Mutating a minibinder against a DUF3368 domain-containing protein

The target was a DUF3368 domain-containing protein from Methanobrevibacter.

Target sequence: MSDDVFYDTDCLSCFVSIGDVLILKELFKKIFIPYEVYREFSRVYILKERIDEMVSEGFLEVVDFDIESKTYDFFTELRNGKLTGRMIGNGEAAAIALAVENNGILASNNTKDVIEAVNIYGITRIRTGDILVKAFNLGIITRKEGDEIWRKMLNQKRFLTEKSFSKYLKKHPDNKF

Starting binder: QKPMSYDELLEYLGGDKERLRRYLKAFARRANGEADDDDEDDDEAIMSSLTREQRIQIFRFLQ

Backbone model:
Amino acid sequence: MSDDVFYDTDCLSCFVSIGDVLILKELFKKIFIPYEVYREFSRVYILKERIDEMVSEGFLEVVDFDIESKTYDFFTELRNGKLTGRMIGNGEAAAIALAVENNGILASNNTKDVIEAVNIYGITRIRTGDILVKAFNLGIITRKEGDEIWRKMLNQKRFLTEKSFSKYLKKHPDNKF
Amino acid sequence: QKPMSYDELLEYLGGDKERLRRYLKAFARRANGEADDDDEDDDEAIMSSLTREQRIQIFRFLQ
Repeated sequence: MSDDVFYDTDCLSCFVSIGDVLILKELFKKIFIPYEVYREFSRVYILKERIDEMVSEGFLEVVDFDIESKTYDFFTELRNGKLTGRMIGNGEAAAIALAVENNGILASNNTKDVIEAVNIYGITRIRTGDILVKAFNLGIITRKEGDEIWRKMLNQKRFLTEKSFSKYLKKHPDNKF
Repeated sequence: QKPMSYDELLEYLGGDKERLRRYLKAFARRANGEADDDDEDDDEAIMSSLTREQRIQIFRFLQ
């Protein structure tokens, strides 16, 4: 049984903003976002349209907290800086909380906001590059296609730590998940 | 999304058994991390000779 993957906004937006989520559909039967992340996507019409299509297909599930749950309390503590010492985004905190509660995978590109939780709770964290590395290692994309995808993401102002997929792949050649 | 059988995949990719064998070997080598630098260039050329849809069908077959 594969682990559930919970995305924050920045990681999922890498794929949604360029209009290319087919890689996700080949790698994952289903993916998850907190309602807080859904709200962030809903601020931009074209992104909301793409997210809503993924939900209607049964591929993307939006998860909301029970406000009386311990998981909701954990989310609020994370958001308010329990681990980082400063406030972090609602989407990031919610994705961490859900990944921890469900012993799932956190998909997030913002290391500064998530790394303490990842280490303390021992969850697997993947970035956009790690998803593309797995697609490459499985033969779904070529290295050239990875570089083209990466360039499109940078053109949409997505935060990526390397200037190209080829450079990311050289530094991180192994599947993280 | 049911994977193709071997005979279906062979026909889908043009019917050349030796070429299919080379595709499957390249996919397996990359998936297992067994490629050296020379293998990576050869495998990339093989992968690039296929469309993404063709690579997806091979990937599904190997699952």

Every structure and change in binding described here came from a computer model, and none was measured.

1. The first trial made E44Q in the binder's third helix, where the glutamate lay against target T142 and R143 and hydrogen-bonded to the backbone of R143 and K144. The mutation was predicted to be very harmful. Q44 made no lasting contact, binder R30 shifted, and binder A31 lost its backbone hydrogen bond with target N137. A neutral amide probably could not replace a carboxylate that accepted bonds from neighbouring backbone NH groups. The starting binder remained the parent sequence, the one on which the next trial was built.

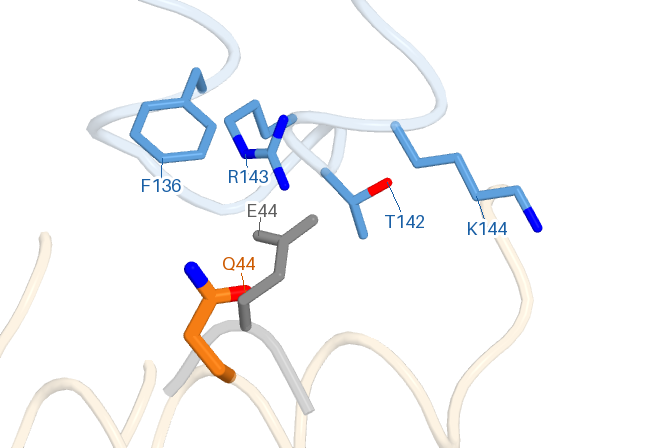
E44Q near target F136, T142, R143 and K144, with the old side chain gray, the new one orange and target residues blue. Here and below, any dashes link polar atoms that lie close in one sampled model; the description keeps to bonds found in a majority of the models.

2. In the binder's fourth helix, I56T replaced an isoleucine that rested on target E26. This was predicted to be harmful and was dropped. T56 still touched E26, but binder E44 lost its bond to the target's K144 backbone, and binder R52 its salt bridge to target E145. The smaller, more polar side chain may have let the helix settle differently.

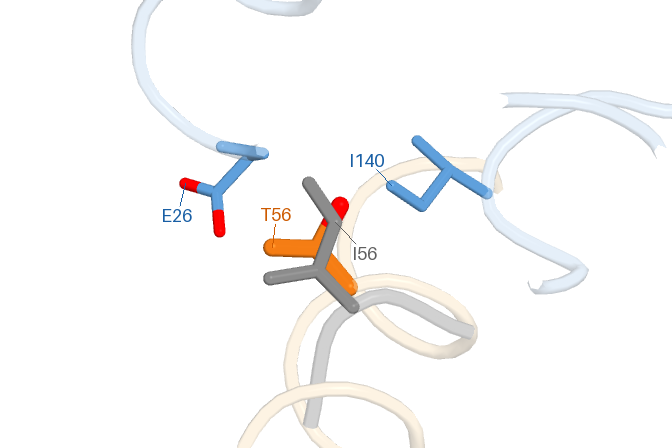
I56T beside target E26 and I140.

3. F27Y added a hydroxyl to a ring in the binder's second helix that sat against target L138 and G139. Predicted to be harmful, it was not kept. Y27 only grazed those residues, perhaps because a polar tip fitted poorly where the plain ring had been.

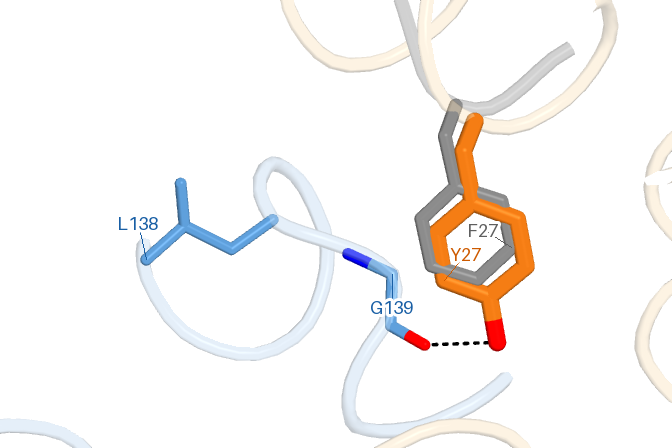
F27Y with target L138 and G139.

4. Binder R52, in the fourth helix, formed salt bridges with target D20 and E145 before the mutation R52W. The exchange was predicted to be harmless but no real gain, so the parent sequence stood. W52 lay instead against target L22, I23 and I140, and this hydrophobic contact plausibly made up for the lost charge pairs.

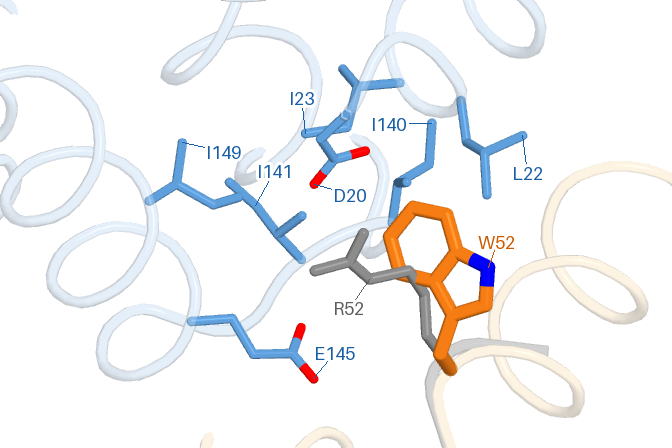
R52W among target D20, L22, I23, I140 and E145.

5. A turn further along the binder, R55W replaced an arginine that touched target G139, I140 and T142, hydrogen-bonded to the I140 backbone and paired with E145. Tryptophan here was predicted to be very harmful and was rejected. The binder could no longer be placed reliably, so the new contacts were unknown. A rigid, neutral ring presumably could not serve both the backbone and the acid.

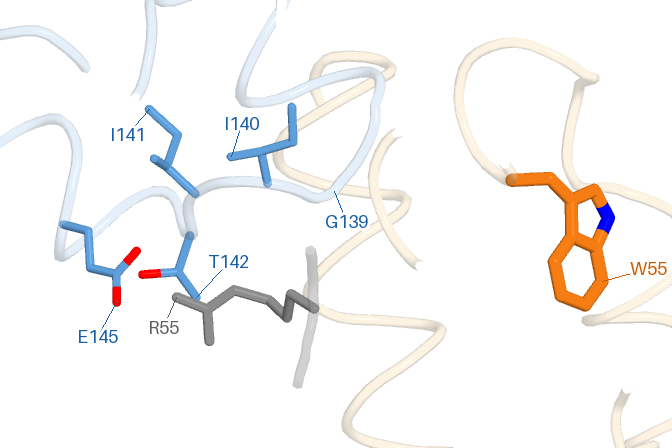
R55W laid onto the parent sequence's pose, near target G139, I140, T142 and E145.

6. E44D shortened the binder glutamate that reached the backbone of target R143 and K144, while preserving its charge. The change was predicted to be very harmful, and glutamate stayed. D44 formed a salt bridge with R143 but lost the backbone bonds, suggesting that reach mattered as well as charge.

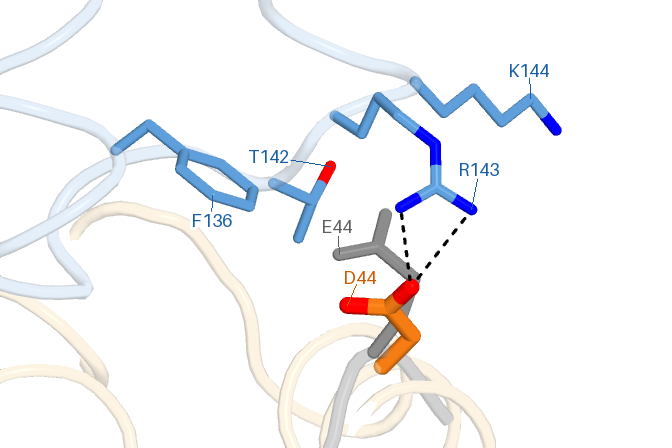
E44D beside target T142, R143 and K144.

7. In the binder's second helix, R30N replaced an arginine lying along target F136 and N137. It was predicted to be severely harmful and was discarded. No dependable arrangement of the complex emerged. Asparagine may have been too short to cover the same surface.

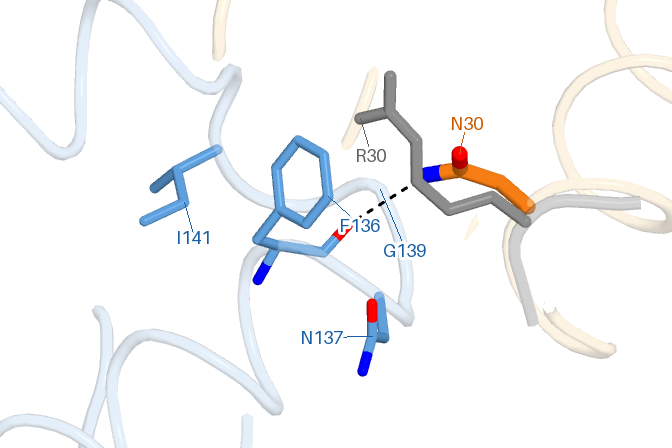
R30N near target F136, N137 and G139.

8. D39E lengthened an acidic side chain in the binder's third helix that had no persistent contact with the target. This mutation was predicted to be helpful, and it became part of the parent sequence. E39 made no lasting contact either, so the interface did not explain the gain. One possibility was that glutamate, which favours helices more than aspartate does, steadied the helix carrying E44.

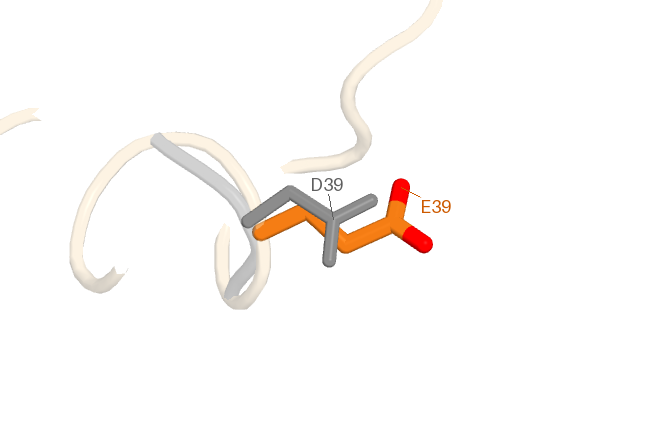
D39E, with no target residue close enough to draw.

9. F59Y altered a ring in the binder's fourth helix that leaned on target L138 and I140. The hydroxyl was predicted to be harmless, without enough benefit to be adopted. Y59 retained those contacts and also reached target E26, an addition that apparently counted for little.

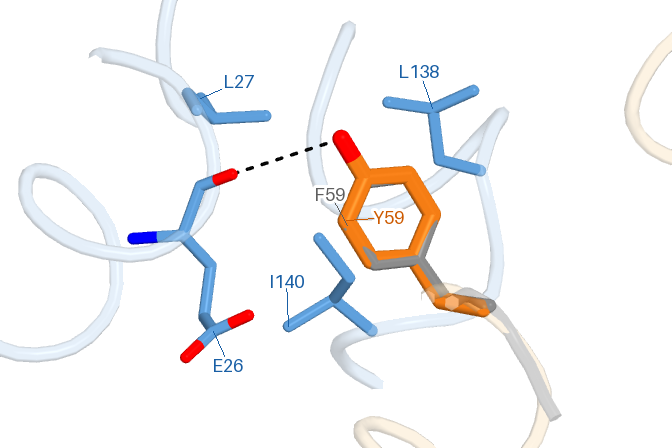
F59Y with target E26, L27, L138 and I140.

10. F61Y made the same substitution further along that helix, at a binder residue with no stable target contact. It too was predicted to be harmless, leaving the parent sequence unchanged. Y61 also stayed clear of the target, which probably explained the indifference.

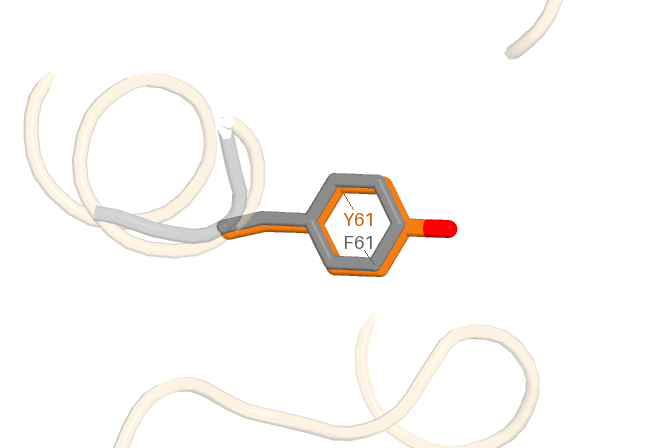
F61Y, with no target residue within drawing range.

11. R55H returned to the binder arginine that linked the target's I140 backbone with E145. Histidine was predicted to be very harmful and was not retained. H55 bonded to the target's G139 backbone and touched I140, but the salt bridge was gone, as was the bond between binder A31 and target N137. Shorter and mostly uncharged, histidine likely could do only part of the arginine's job.

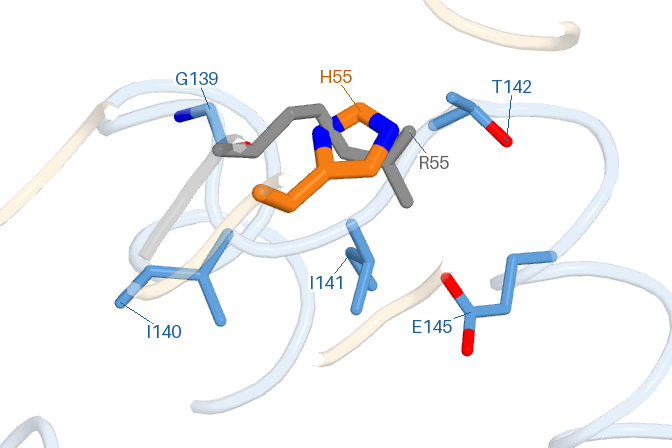
R55H near target G139, I140 and E145.

12. With R30M, a long, uncharged side chain replaced the binder arginine resting on target F136 and N137. The mutation was set aside, having been predicted to be very harmful. M30 merely brushed target F136, N137 and G139, while binder E44 traded its packing and its bond to the target's R143 backbone for a salt bridge. Length alone seemed insufficient to keep the neighbouring contacts aligned.

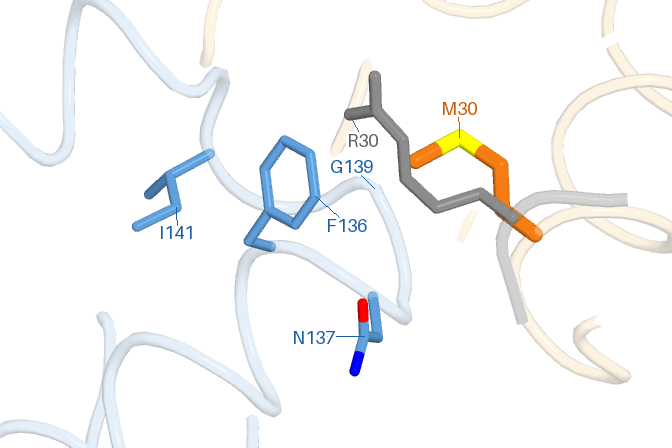
R30M beside target F136, N137 and G139.

13. F59A removed the binder ring that lay against target L138 and I140. The removal was predicted to be helpful, and it joined D39E in the parent sequence. A59 hardly reached either residue, but binder I56 now met target I140. Losing bulk may have let the helix sit more favourably, which would also fit the lack of gain from the bulky tyrosine.

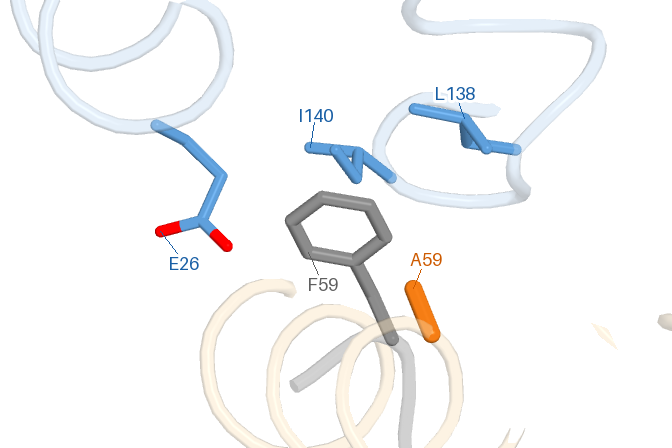
F59A with target E26, L138 and I140.

14. R52D reversed the charge of the binder residue paired with target D20 and E145. The reversal was predicted to be very harmful and went no further. The model found no trustworthy placement for this binder. Since neutral tryptophan had been tolerated, the likely trouble was an acid facing other acids, with no hydrophobic contact in compensation.

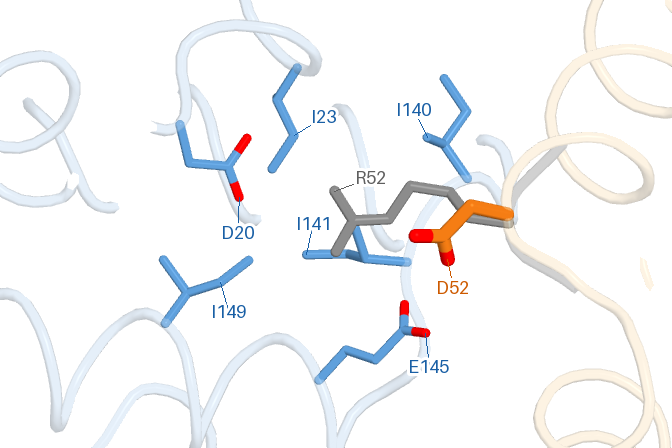
R52D laid onto the parent sequence's pose, near target D20, I23 and E145.

15. E44I put a branched hydrocarbon in place of the binder glutamate that held the backbone of target R143 and K144. This was predicted to be strongly harmful, so E44 remained. The bound arrangement became uncertain. Isoleucine's side chain could accept no hydrogen bonds, which presumably left that stretch of backbone without a partner.

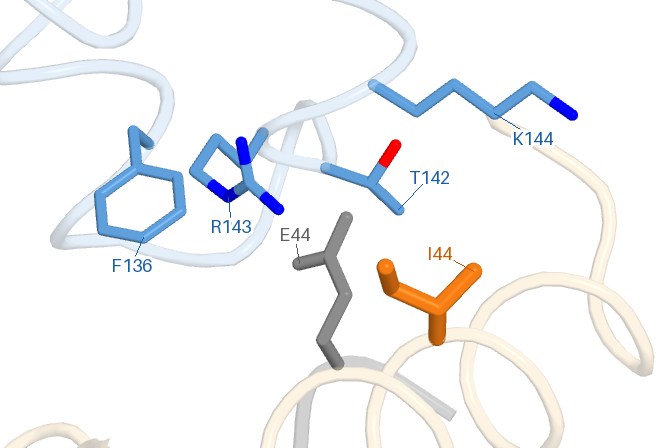
E44I near target T142, R143 and K144.

16. In the binder's second helix, R19K exchanged one positive residue for another at a site with no sustained target contact. Lysine was predicted to be harmless, though it offered no clear advantage and was not carried forward. K19 did not engage the target either, so there was probably little to disturb.

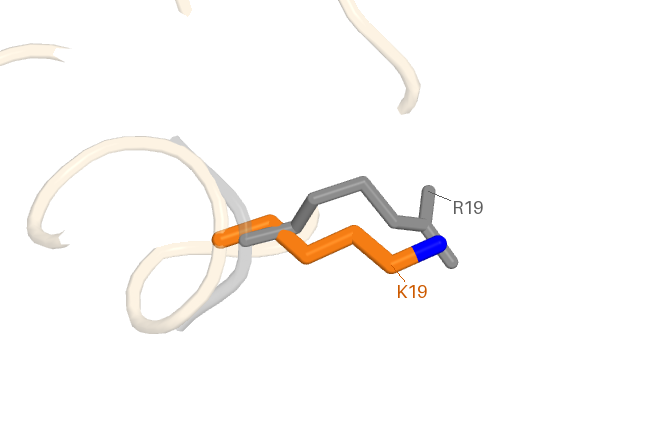
R19K, with no target residue near enough to show.

17. R30W brought a large aromatic ring to the binder position that contacted target F136 and N137. It was predicted to be very harmful, and the parent sequence kept its arginine. W30 touched target F136, N137, G139 and T142 and bonded to the F136 backbone. Binder E44, however, lost its packing against target T142 and R143 and its bond to the K144 backbone. The ring's new contacts seemed to come at the expense of more valuable ones.

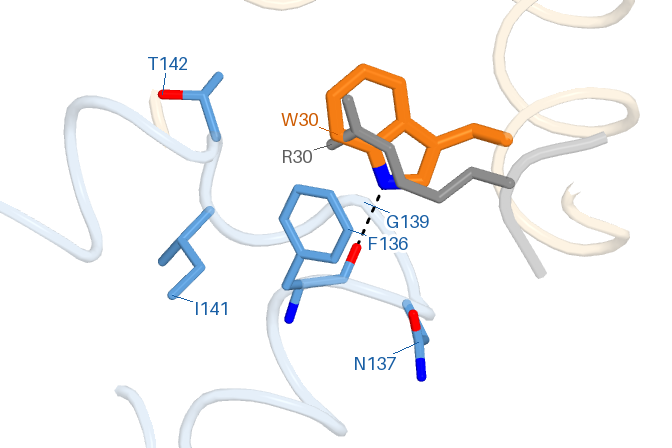
R30W among target F136, N137, G139 and T142.

18. R55V replaced the binder arginine that by now bonded to the backbone of both target G139 and I140, while still pairing with E145. Valine was predicted to be very harmful and was rejected. No reliable complex was obtained, plausibly because a short, nonpolar side chain could supply neither the hydrogen bonds nor the charge.

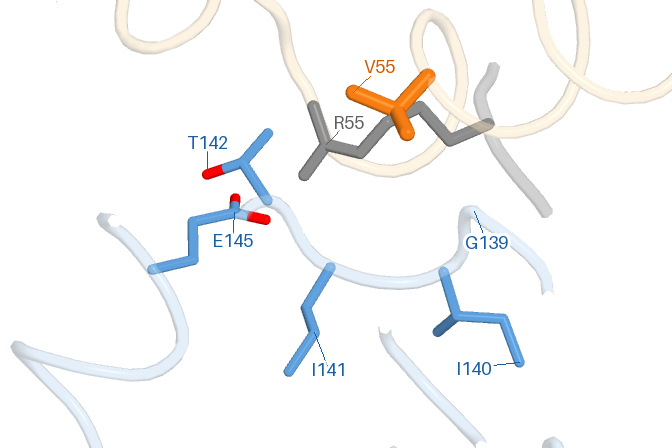
R55V beside target G139, I140 and E145.

19. R55P substituted proline for the same binder arginine, the partner of target G139, I140 and E145. Also predicted to be very harmful, it left the parent sequence as it was. The binder's position was again unresolved. Proline may have distorted the helix, though losing the arginine's interactions could have been enough, as the other substitutions here suggested.

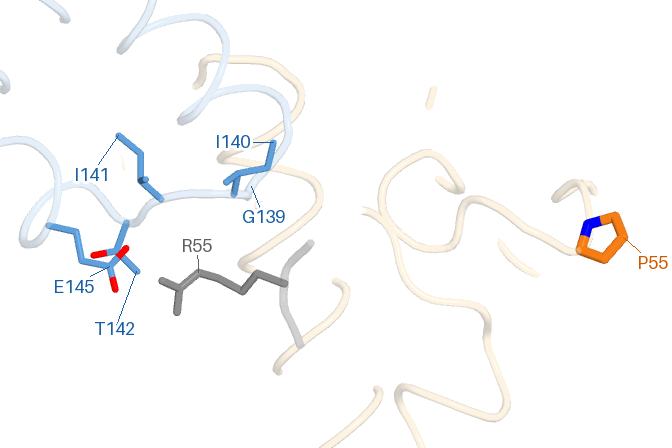
R55P laid onto the parent sequence's pose, near target G139, I140 and E145.

The best design overall carried D39E and F59A. It was predicted to be far better than the starting binder, and its interface was modelled with confidence.

Final binder: QKPMSYDELLEYLGGDKERLRRYLKAFARRANGEADDDEEDDDEAIMSSLTREQRIQIARFLQ

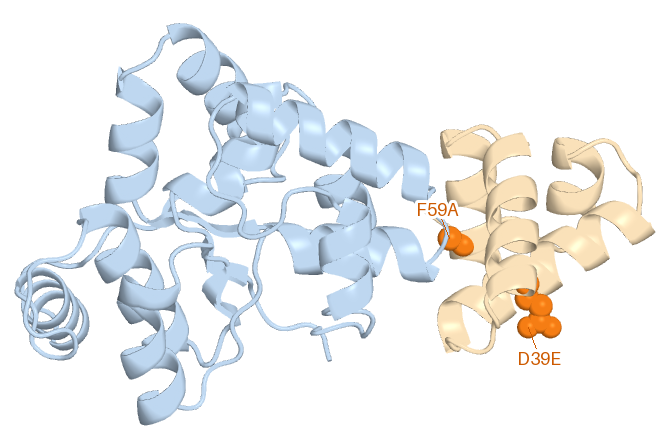
The final complex, with the target pale blue, the binder pale orange and the side chains from D39E and F59A as orange spheres.

The predictions favoured a binder that gripped the target from F136 to E145, largely through its backbone. Binder position 44 needed glutamate's charge and reach for the backbone of target R143 and K144. Position 55 needed arginine to join the target's G139 and I140 backbone to E145, and position 30 did best with arginine along target F136 and N137. Every replacement tried at these positions was predicted to be very harmful.

Around that core, the model preferred phenylalanine to tyrosine at binder position 27 and isoleucine to threonine at 56. Position 52 could use arginine for target D20 and E145, or tryptophan for the adjacent hydrophobic patch. Alanine was favoured over a ring at 59, and glutamate over aspartate at 39. In the final model, binder A31 bonded to target N137, M47 touched target G139, and E40 and R60 paired with target R143 and E26 respectively, though no trial tested these positions. The predictions argued against an acid at binder position 52, against even conservative changes at 44, and against gaining contacts at the cost of E44's hold on the target backbone.